Interviewer: The starting design is a 67-residue minibinder: DDDDDDDDEDDERRKELFLKIFYENIGNMSPGLYELMMKLKKIFFGSDDPEDRDDAFETVLELFLFR

Its target is a Rhodobacterales protein containing a pyridoxamine 5'-phosphate oxidase Alr4036 family FMN-binding domain: MSDRPETLADLLQMAETALTRGVADRRHPARHPVLATIGADGPEQRVLVLRGWSDAIARLQTDAATAKVRELTADPRCALHFWVPRQDLQIRLAGRATLTPGSAEDWERMPDHARHVYGGTPTPGTPMDGPDAFEPGAELARFTVLTVTCARMEVLHLGRDRHVRAVFQRANGAWDGQWIAP

Predicted complex (target, then binder):
Amino acid sequence: MSDRPETLADLLQMAETALTRGVADRRHPARHPVLATIGADGPEQRVLVLRGWSDAIARLQTDAATAKVRELTADPRCALHFWVPRQDLQIRLAGRATLTPGSAEDWERMPDHARHVYGGTPTPGTPMDGPDAFEPGAELARFTVLTVTCARMEVLHLGRDRHVRAVFQRANGAWDGQWIAP
Amino acid sequence: DDDDDDDDEDDERRKELFLKIFYENIGNMSPGLYELMMKLKKIFFGSDDPEDRDDAFETVLELFLFR
């Protein structure tokens, strides 16, 4: 049974703590958010790994050859969705993505198996003749950092005797919160 | 909230998922993918370092689920 937040500050702290835990703990549900992007034919989404969270900036990593990179290049607006069941907590972040090449230094520190996330043929989404046609690879040029500068956070807490929901707008390095109808 | 019983159950669920992915796909893996999965399996089931095991499992998720 999760603790009941009493104030906007309580709810914000609960969300910030969950996000910080997602960065630090590979087993925490906030580590694997859904990233929503704007595709040519409507909304698109997939899971990614949350690798950093500080000052309302989320840092993730991806393969440059994926559809999400092309989508965010065309329209940087995006959202991250987190569900943390043991805390009865949903977090929704909205912001704008910046894509930058991953550094050679980070690449060299990465274990060999992890480098294989950034590579492979055919590239993601390419039609294949059969399921065994995919060959993994590790290509520094595919290693891409995805940074989301978040302007808005919504937090929903599903308490046993009440549900609360708030929106937080980012301004001047701080969150300005407002209770909203669930 | 670090309950040792919860960690043991989570460990078992993650082992079950790894083996499910591996054995369900073994007949349809390219040689390169098979070799990579065997390396990941060795780390996940054999490393003494829990960080290595968790990292190997997350790599499997990224290869098969997070594309």

How does the binder sit?

Designer: All structures and binding changes here are computed predictions, not lab measurements. The binder's third helix runs from target R26 and R27 past H113 to V49, R51 and V117. Its second helix lies against target H113, H116 and P136, and its first reaches target R27 and R86. Each design makes swaps in the best binder so far, the reference, and is compared with it.

Interviewer: Is E51K with E58I favourable or unfavourable for binding?

Designer: Both glutamates form salt bridges with target R26, and binder E58 also pairs with target R31, hydrogen-bonds to H32 and touches V49. The prediction is strongly unfavourable. No reliable bound arrangement emerges, so the new contacts are unknown. Removing two acids and adding a positive charge beside arginines probably spoils the charge match.

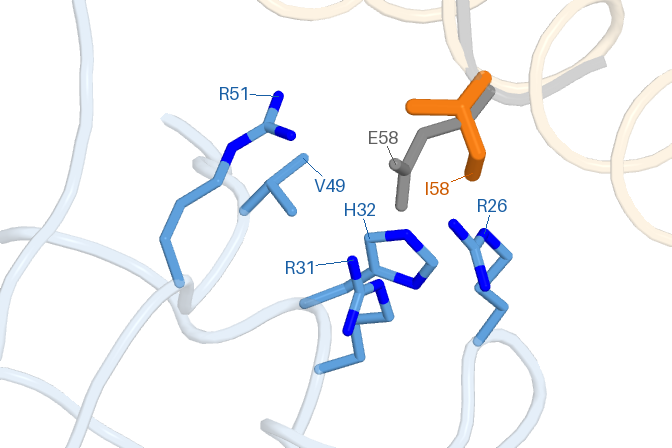
Binder swap E58I near target R26, R31 and H32, with the old side chain gray, the new one orange and target residues blue. Here and below, any dashes link polar atoms that lie close in one sampled model; the text counts only contacts that most of the models share.

Interviewer: What is the binding consequence of G32R with E62F?

Designer: Binder G32's backbone hydrogen-bonds to target E135, while binder E62 pairs with target R51 and rests against V49 and V117. Predicted binding is greatly reduced. The new arginine meets target P136 instead, and the phenylalanine spreads over target H32, V47, L48, V49 and V117. The added packing may not repay the lost polar bonds, though either swap could be responsible.

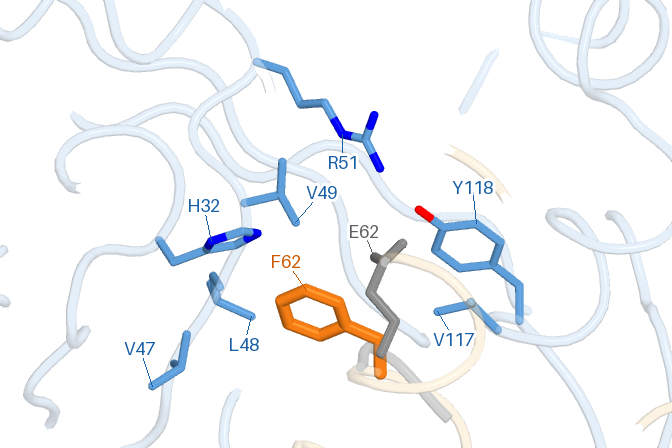
Binder swap E62F among target H32, V47, V49, R51 and V117.

Interviewer: Does S30P with E58R weaken or strengthen binding?

Designer: Binder S30 hydrogen-bonds to target E135 and the F134 backbone, and binder E58 bridges target R26 and R31. The pair sharply weakens predicted binding, leaving no trustworthy placement. An arginine facing two arginines would probably be repelled, and proline lacks serine's hydroxyl.

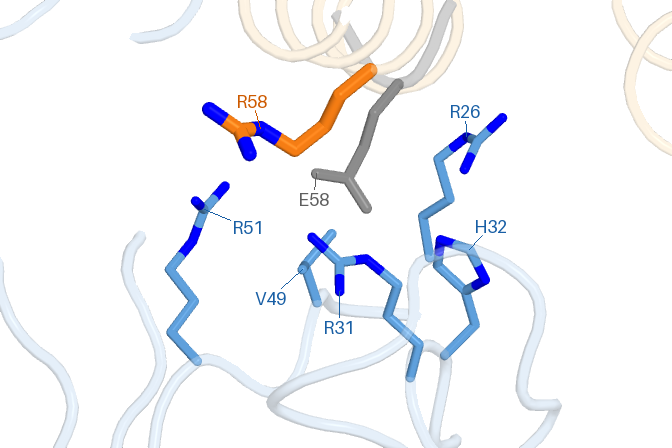
Binder swap E58R near target R26, R31 and H32.

Interviewer: Does R14Q with D54K hold the target more firmly than the reference does?

Designer: Binder R14 sits against the like-charged target R27, while binder D54 pairs with that arginine and touches target R26. No, just about as firmly in the prediction, so the reference stays. The glutamine hydrogen-bonds to target R27, but the lysine brings a new positive charge beside it. The effects may cancel.

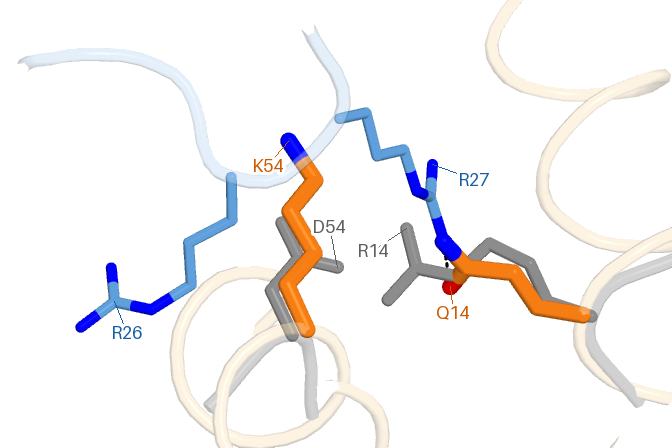
Binder swaps D54K and R14Q beside target R26 and R27.

Interviewer: What does L36H with D54N do to the strength of the complex?

Designer: Binder L36 nestles against target H113, H116 and P136, and binder D54 has its salt bridge to target R27. The modelled complex is much weaker. The histidine loses target P136, the asparagine loses the bridge, and binder D55 stops hydrogen-bonding to target H113. Since lysine was tolerated at binder position 54, albeit alongside R14Q, I suspect the loss of the nonpolar leucine.

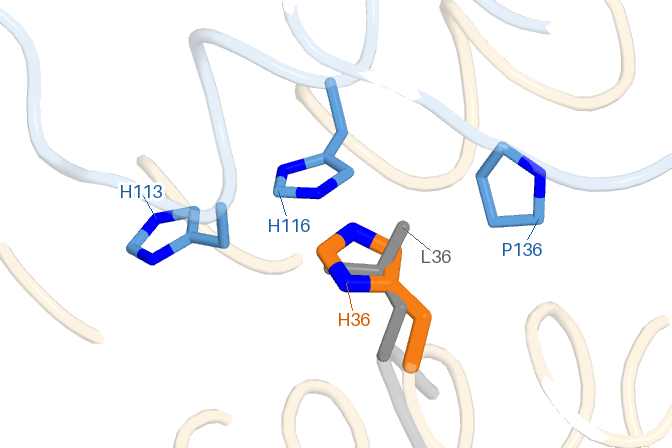
Binder swap L36H beside target H113, H116 and P136.

Interviewer: Quick check on D55E with E62Q: gain, loss, or wash?

Designer: Binder D55 pairs with target R26 and hydrogen-bonds to H113; binder E62 pairs with target R51 beside V49 and V117. A predicted gain, and this design becomes the reference. The longer E55 lies against both its partners, keeping the hydrogen bond but not the salt bridge. Binder Q62 keeps both valine contacts and hydrogen-bonds to target R51. Extra reach may help, as may a neutral amide beside nonpolar residues, but I can't separate the two.

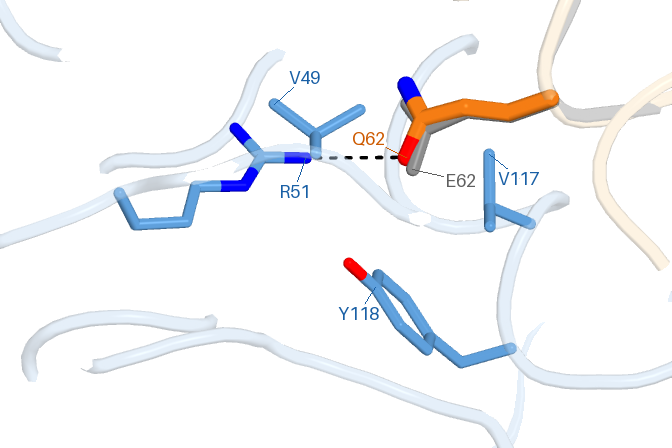
Binder swap E62Q among target V49, R51, V117 and Y118.

Interviewer: Would you call G32W with L63V favourable or unfavourable?

Designer: Binder G32 has its backbone bond to target E135, and binder L63 only grazes target H116 and V117. Very unfavourable, by the prediction. The tryptophan leans on target H116 and P136, and the valine just brushes V117. Binder S30 loses its hydrogen bonds, and binder L36 loses target P136. Both bulky replacements for this glycine have accompanied large losses, suggesting there is little room.

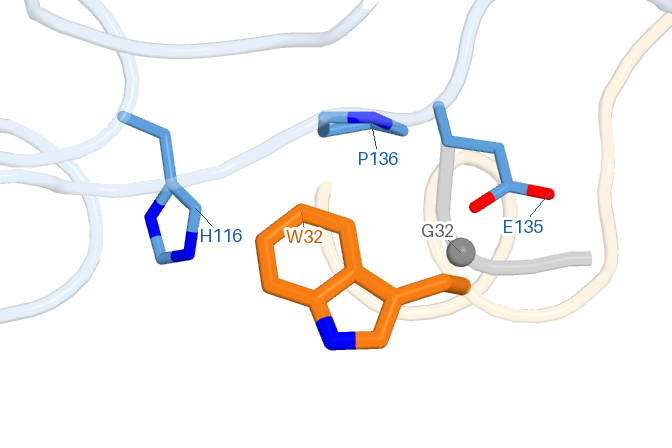
Binder swap G32W near target H116, E135 and P136.

Interviewer: Sum up D6E with K15R for me.

Designer: Binder D6 forms a salt bridge with target R86, and binder K15 has no lasting contact. Predicted binding is essentially unaltered, and neither is kept. The glutamate makes the same bridge and the new arginine finds no partner, as might be expected of swaps that preserve charge.

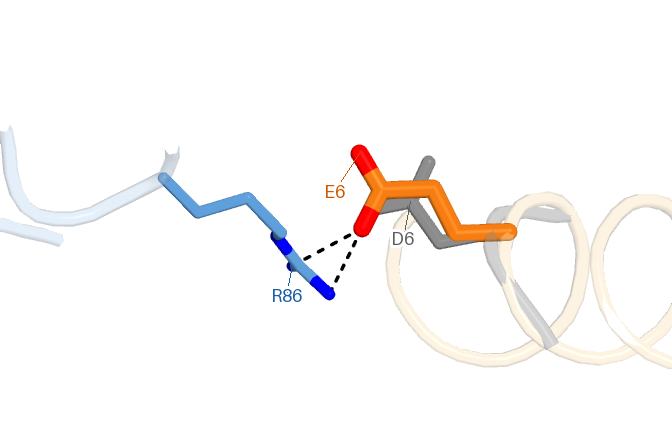
Binder swap D6E beside target R86.

Interviewer: Is binding stronger or weaker with D10S and Q62V?

Designer: Binder D10 pairs with target R27, and binder Q62 contacts target V49, R51 and V117. It is predicted to be weaker. The serine hardly reaches target R27, and the valine retains only target V117. Valine is probably too short for this site, and its side chain cannot hydrogen-bond, though the lost salt bridge may contribute.

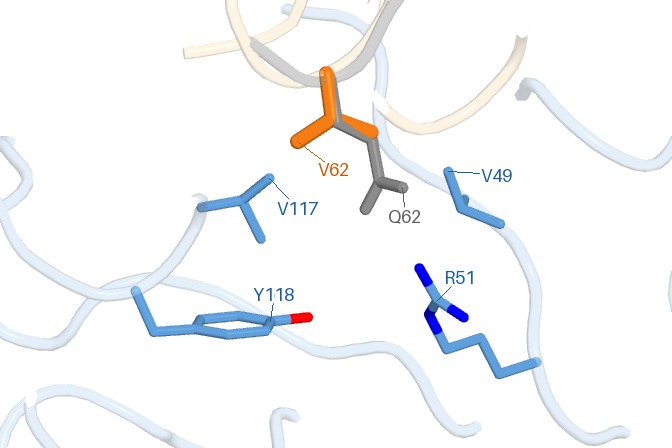
Binder swap Q62V among target V49, R51, V117 and Y118.

Interviewer: Is the target bound more firmly with L33Q and E55D?

Designer: Binder L33 rests on target P136, and binder E55 spans target R26 and H113. No, less firmly, as modelled. The aspartate pairs with target R26 but lets go of H113. The glutamine touches target F134 and P136, while the binder's hydrogen bonds to target E135 disappear. Either the shorter acid or the altered contacts around the glutamine could explain it.

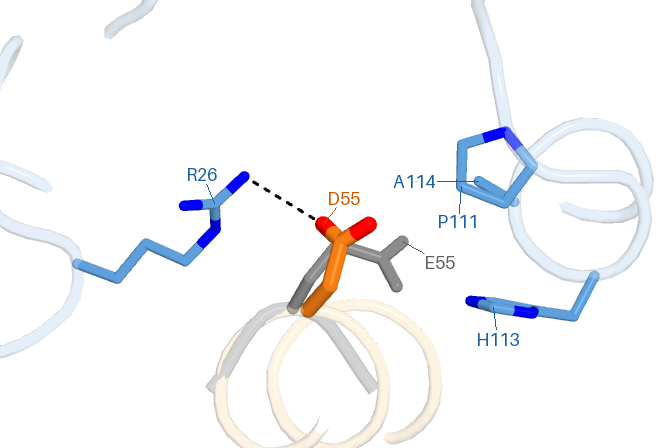
Binder swap E55D near target R26 and H113.

Interviewer: How does L17E with L33Q affect the strength of the complex?

Designer: Binder L17 has no stable target contact, and binder L33 again starts on target P136. The pair strengthens the predicted complex and joins the reference. The glutamate makes no stable contact either, the glutamine moves onto target F134, and binder L63 settles against target H116, although the bonds to target E135 go again. These contacts don't fully explain the gain. It casts suspicion on E55D in the previous design, but L17E may also help indirectly.

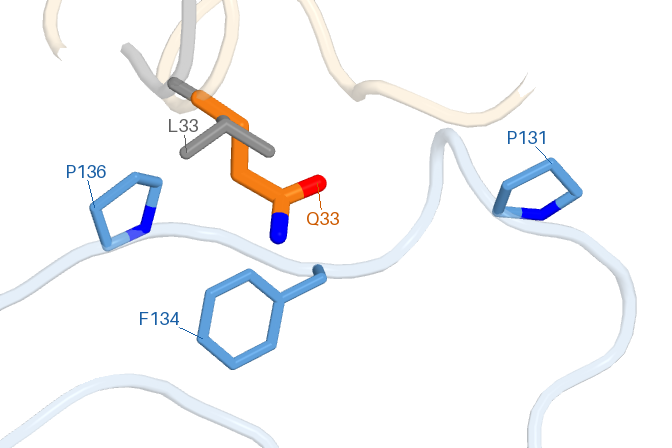
Binder swap L33Q near target P131, F134 and P136.

Interviewer: K39D with E55D: gain, loss, or wash?

Designer: In this reference, binder K39 forms a salt bridge with target D112, and binder E55 still spans target R26 and H113. A computed loss. Binder D39 has no partner, and binder D55 holds only target R26. Shortening that acid has twice accompanied a loss, suggesting that reach matters, though the broken bridge could also count.

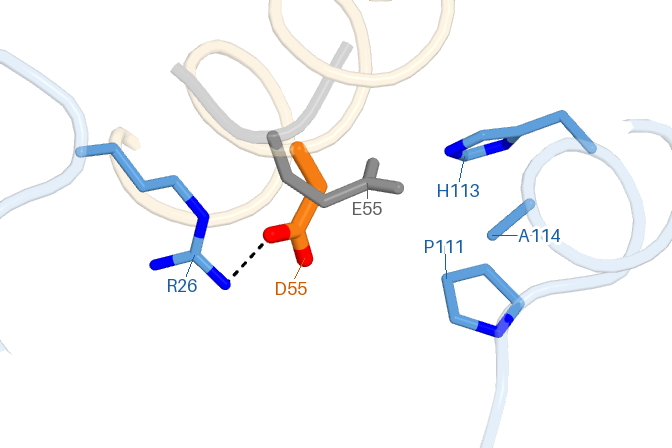
Binder swap E55D with target R26, P111, H113 and A114.

Interviewer: Does Q62V with F66L favour binding or work against it?

Designer: Binder Q62 hydrogen-bonds to target R51 beside V49 and V117, and binder F66 covers target H32, V47 and V49. It is predicted to work heavily against it. The valine keeps only target V117, the leucine only target V47, and binder R67 loses its bond to the target V117 backbone. Two smaller side chains probably leave the patch around target V49 underfilled.

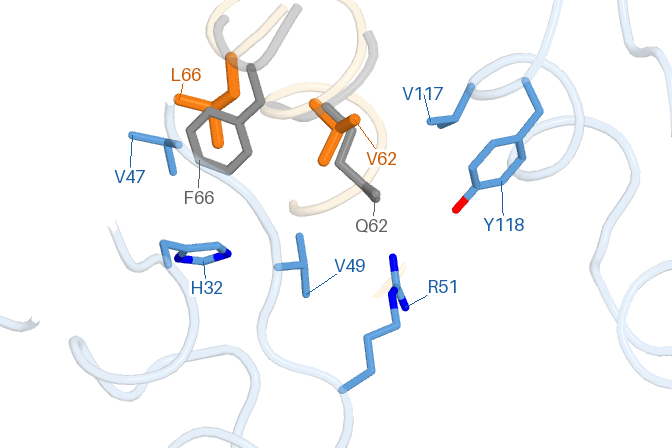
Binder swaps Q62V and F66L near target H32, V47, V49, R51 and V117.

Interviewer: What follows for binding from D1S with D10F?

Designer: Binder D1 has no regular partner, and binder D10 now only skims target R27. Computed binding is about the same, so the reference stands. The phenylalanine lies against target R27, and binder R14 is no longer close to that arginine. An acid at binder position 10 seems dispensable.

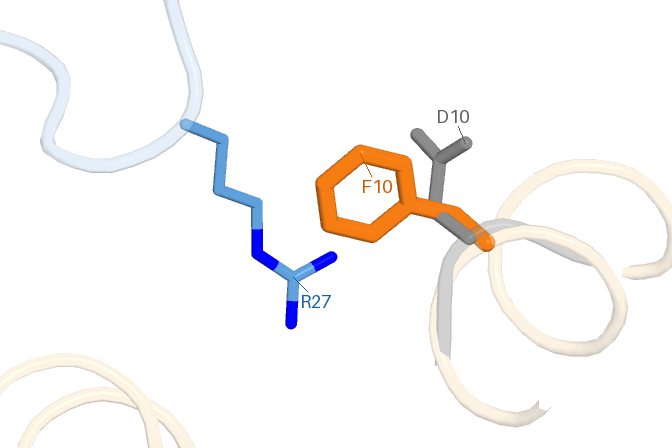
Binder swap D10F beside target R27.

Interviewer: Does I26K with F44V strengthen or weaken binding?

Designer: Both old residues lack consistent target contact. Neither; predicted binding is steady, and the swaps aren't kept. The replacements don't engage the target either, which probably explains it. Binder R53 comes near target R27 without evident cost.

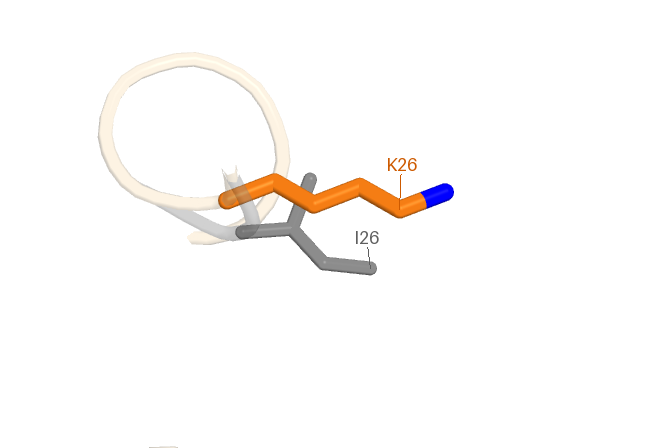
Binder swap I26K, with no target residue close enough to draw.

Interviewer: Would D1S with N28S give a firmer hold than the reference?

Designer: Binder D1 lacks a partner, and binder N28, in a loop, touches target P131. No, the expected hold is about equal, and the reference remains. Binder S1 stays free and S28 keeps the proline contact, so a smaller side chain apparently suffices.

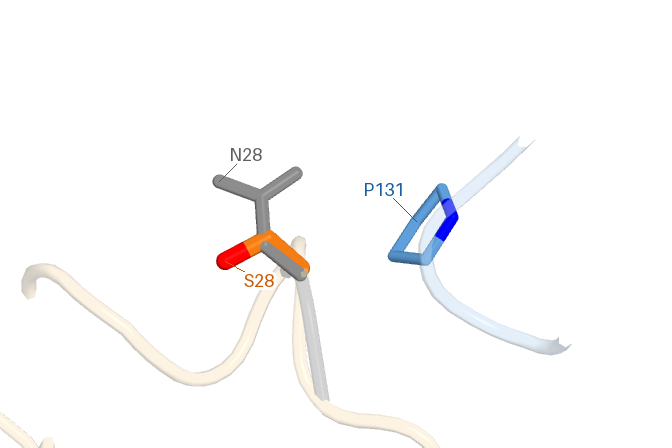
Binder swap N28S beside target P131.

Interviewer: What happens to the complex with E51N and L63F?

Designer: Binder E51 pairs with target R26, and binder L63 sits against target H116 and V117. It weakens in the prediction. The asparagine scarcely meets target R26, while the phenylalanine keeps target H116 but trades V117 for F134 and P136. The lost charge pair, the redirected packing or both may be responsible.

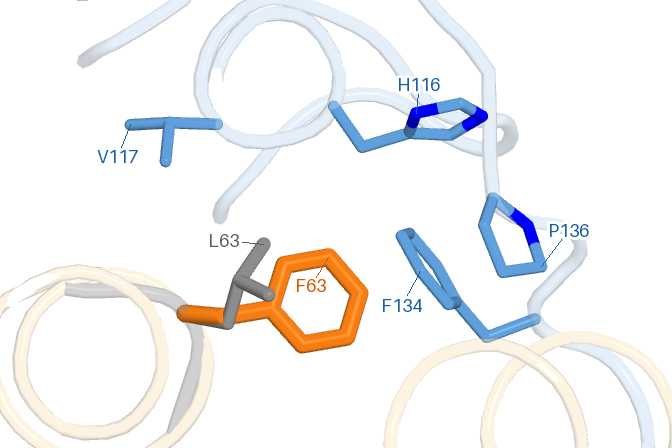
Binder swap L63F among target H116, V117, F134 and P136.

Interviewer: Which design is best overall?

Designer: The one carrying L17E, L33Q, D55E and E62Q, predicted to bind far better than the start, with a confidently modelled interface: DDDDDDDDEDDERRKEEFLKIFYENIGNMSPGQYELMMKLKKIFFGSDDPEDRDEAFETVLQLFLFR

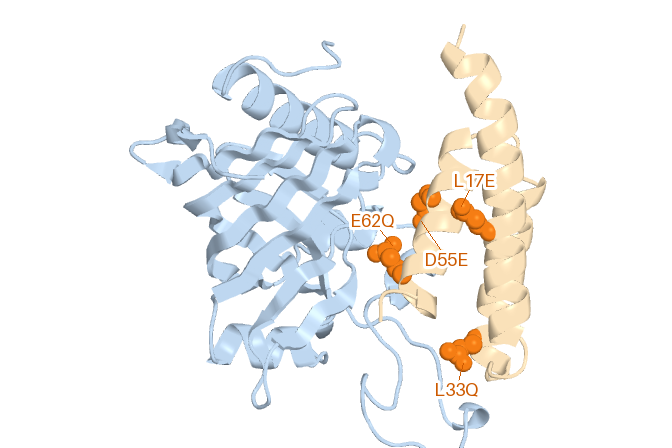
The final complex, with the target pale blue, the binder pale orange and side chains that differ from the start as orange spheres.

Interviewer: So what does this target want from a binder?

Designer: The swaps came in pairs, so single-position preferences are inferences. Along the binder's third helix, the predictions favour acids at 51 and 58 facing target R26, with 58 also reaching R31, and a glutamate at 55 long enough to lie against target H113. They favour glutamine at binder 62, bonding to target R51 while touching V49 and V117, with leucine at binder 63 and an aromatic ring at 66 for the neighbouring packing.

On the second helix, they favour glycine at 32, leucine at 36 against target H113 and H116, and lysine at 39 opposite target D112. Glutamine at binder 33 does well alongside glutamate at 17. Binder positions 1, 6, 10, 15, 26, 28 and 44 look tolerant of the changes in the neutral designs.

The predictions argue against positive charge at binder 51 or 58, bulk at 32, histidine at 36, and shorter side chains at 55, 62 or 66. In these designs, extra contact from a large side chain does not appear to make up for lost polar bonds.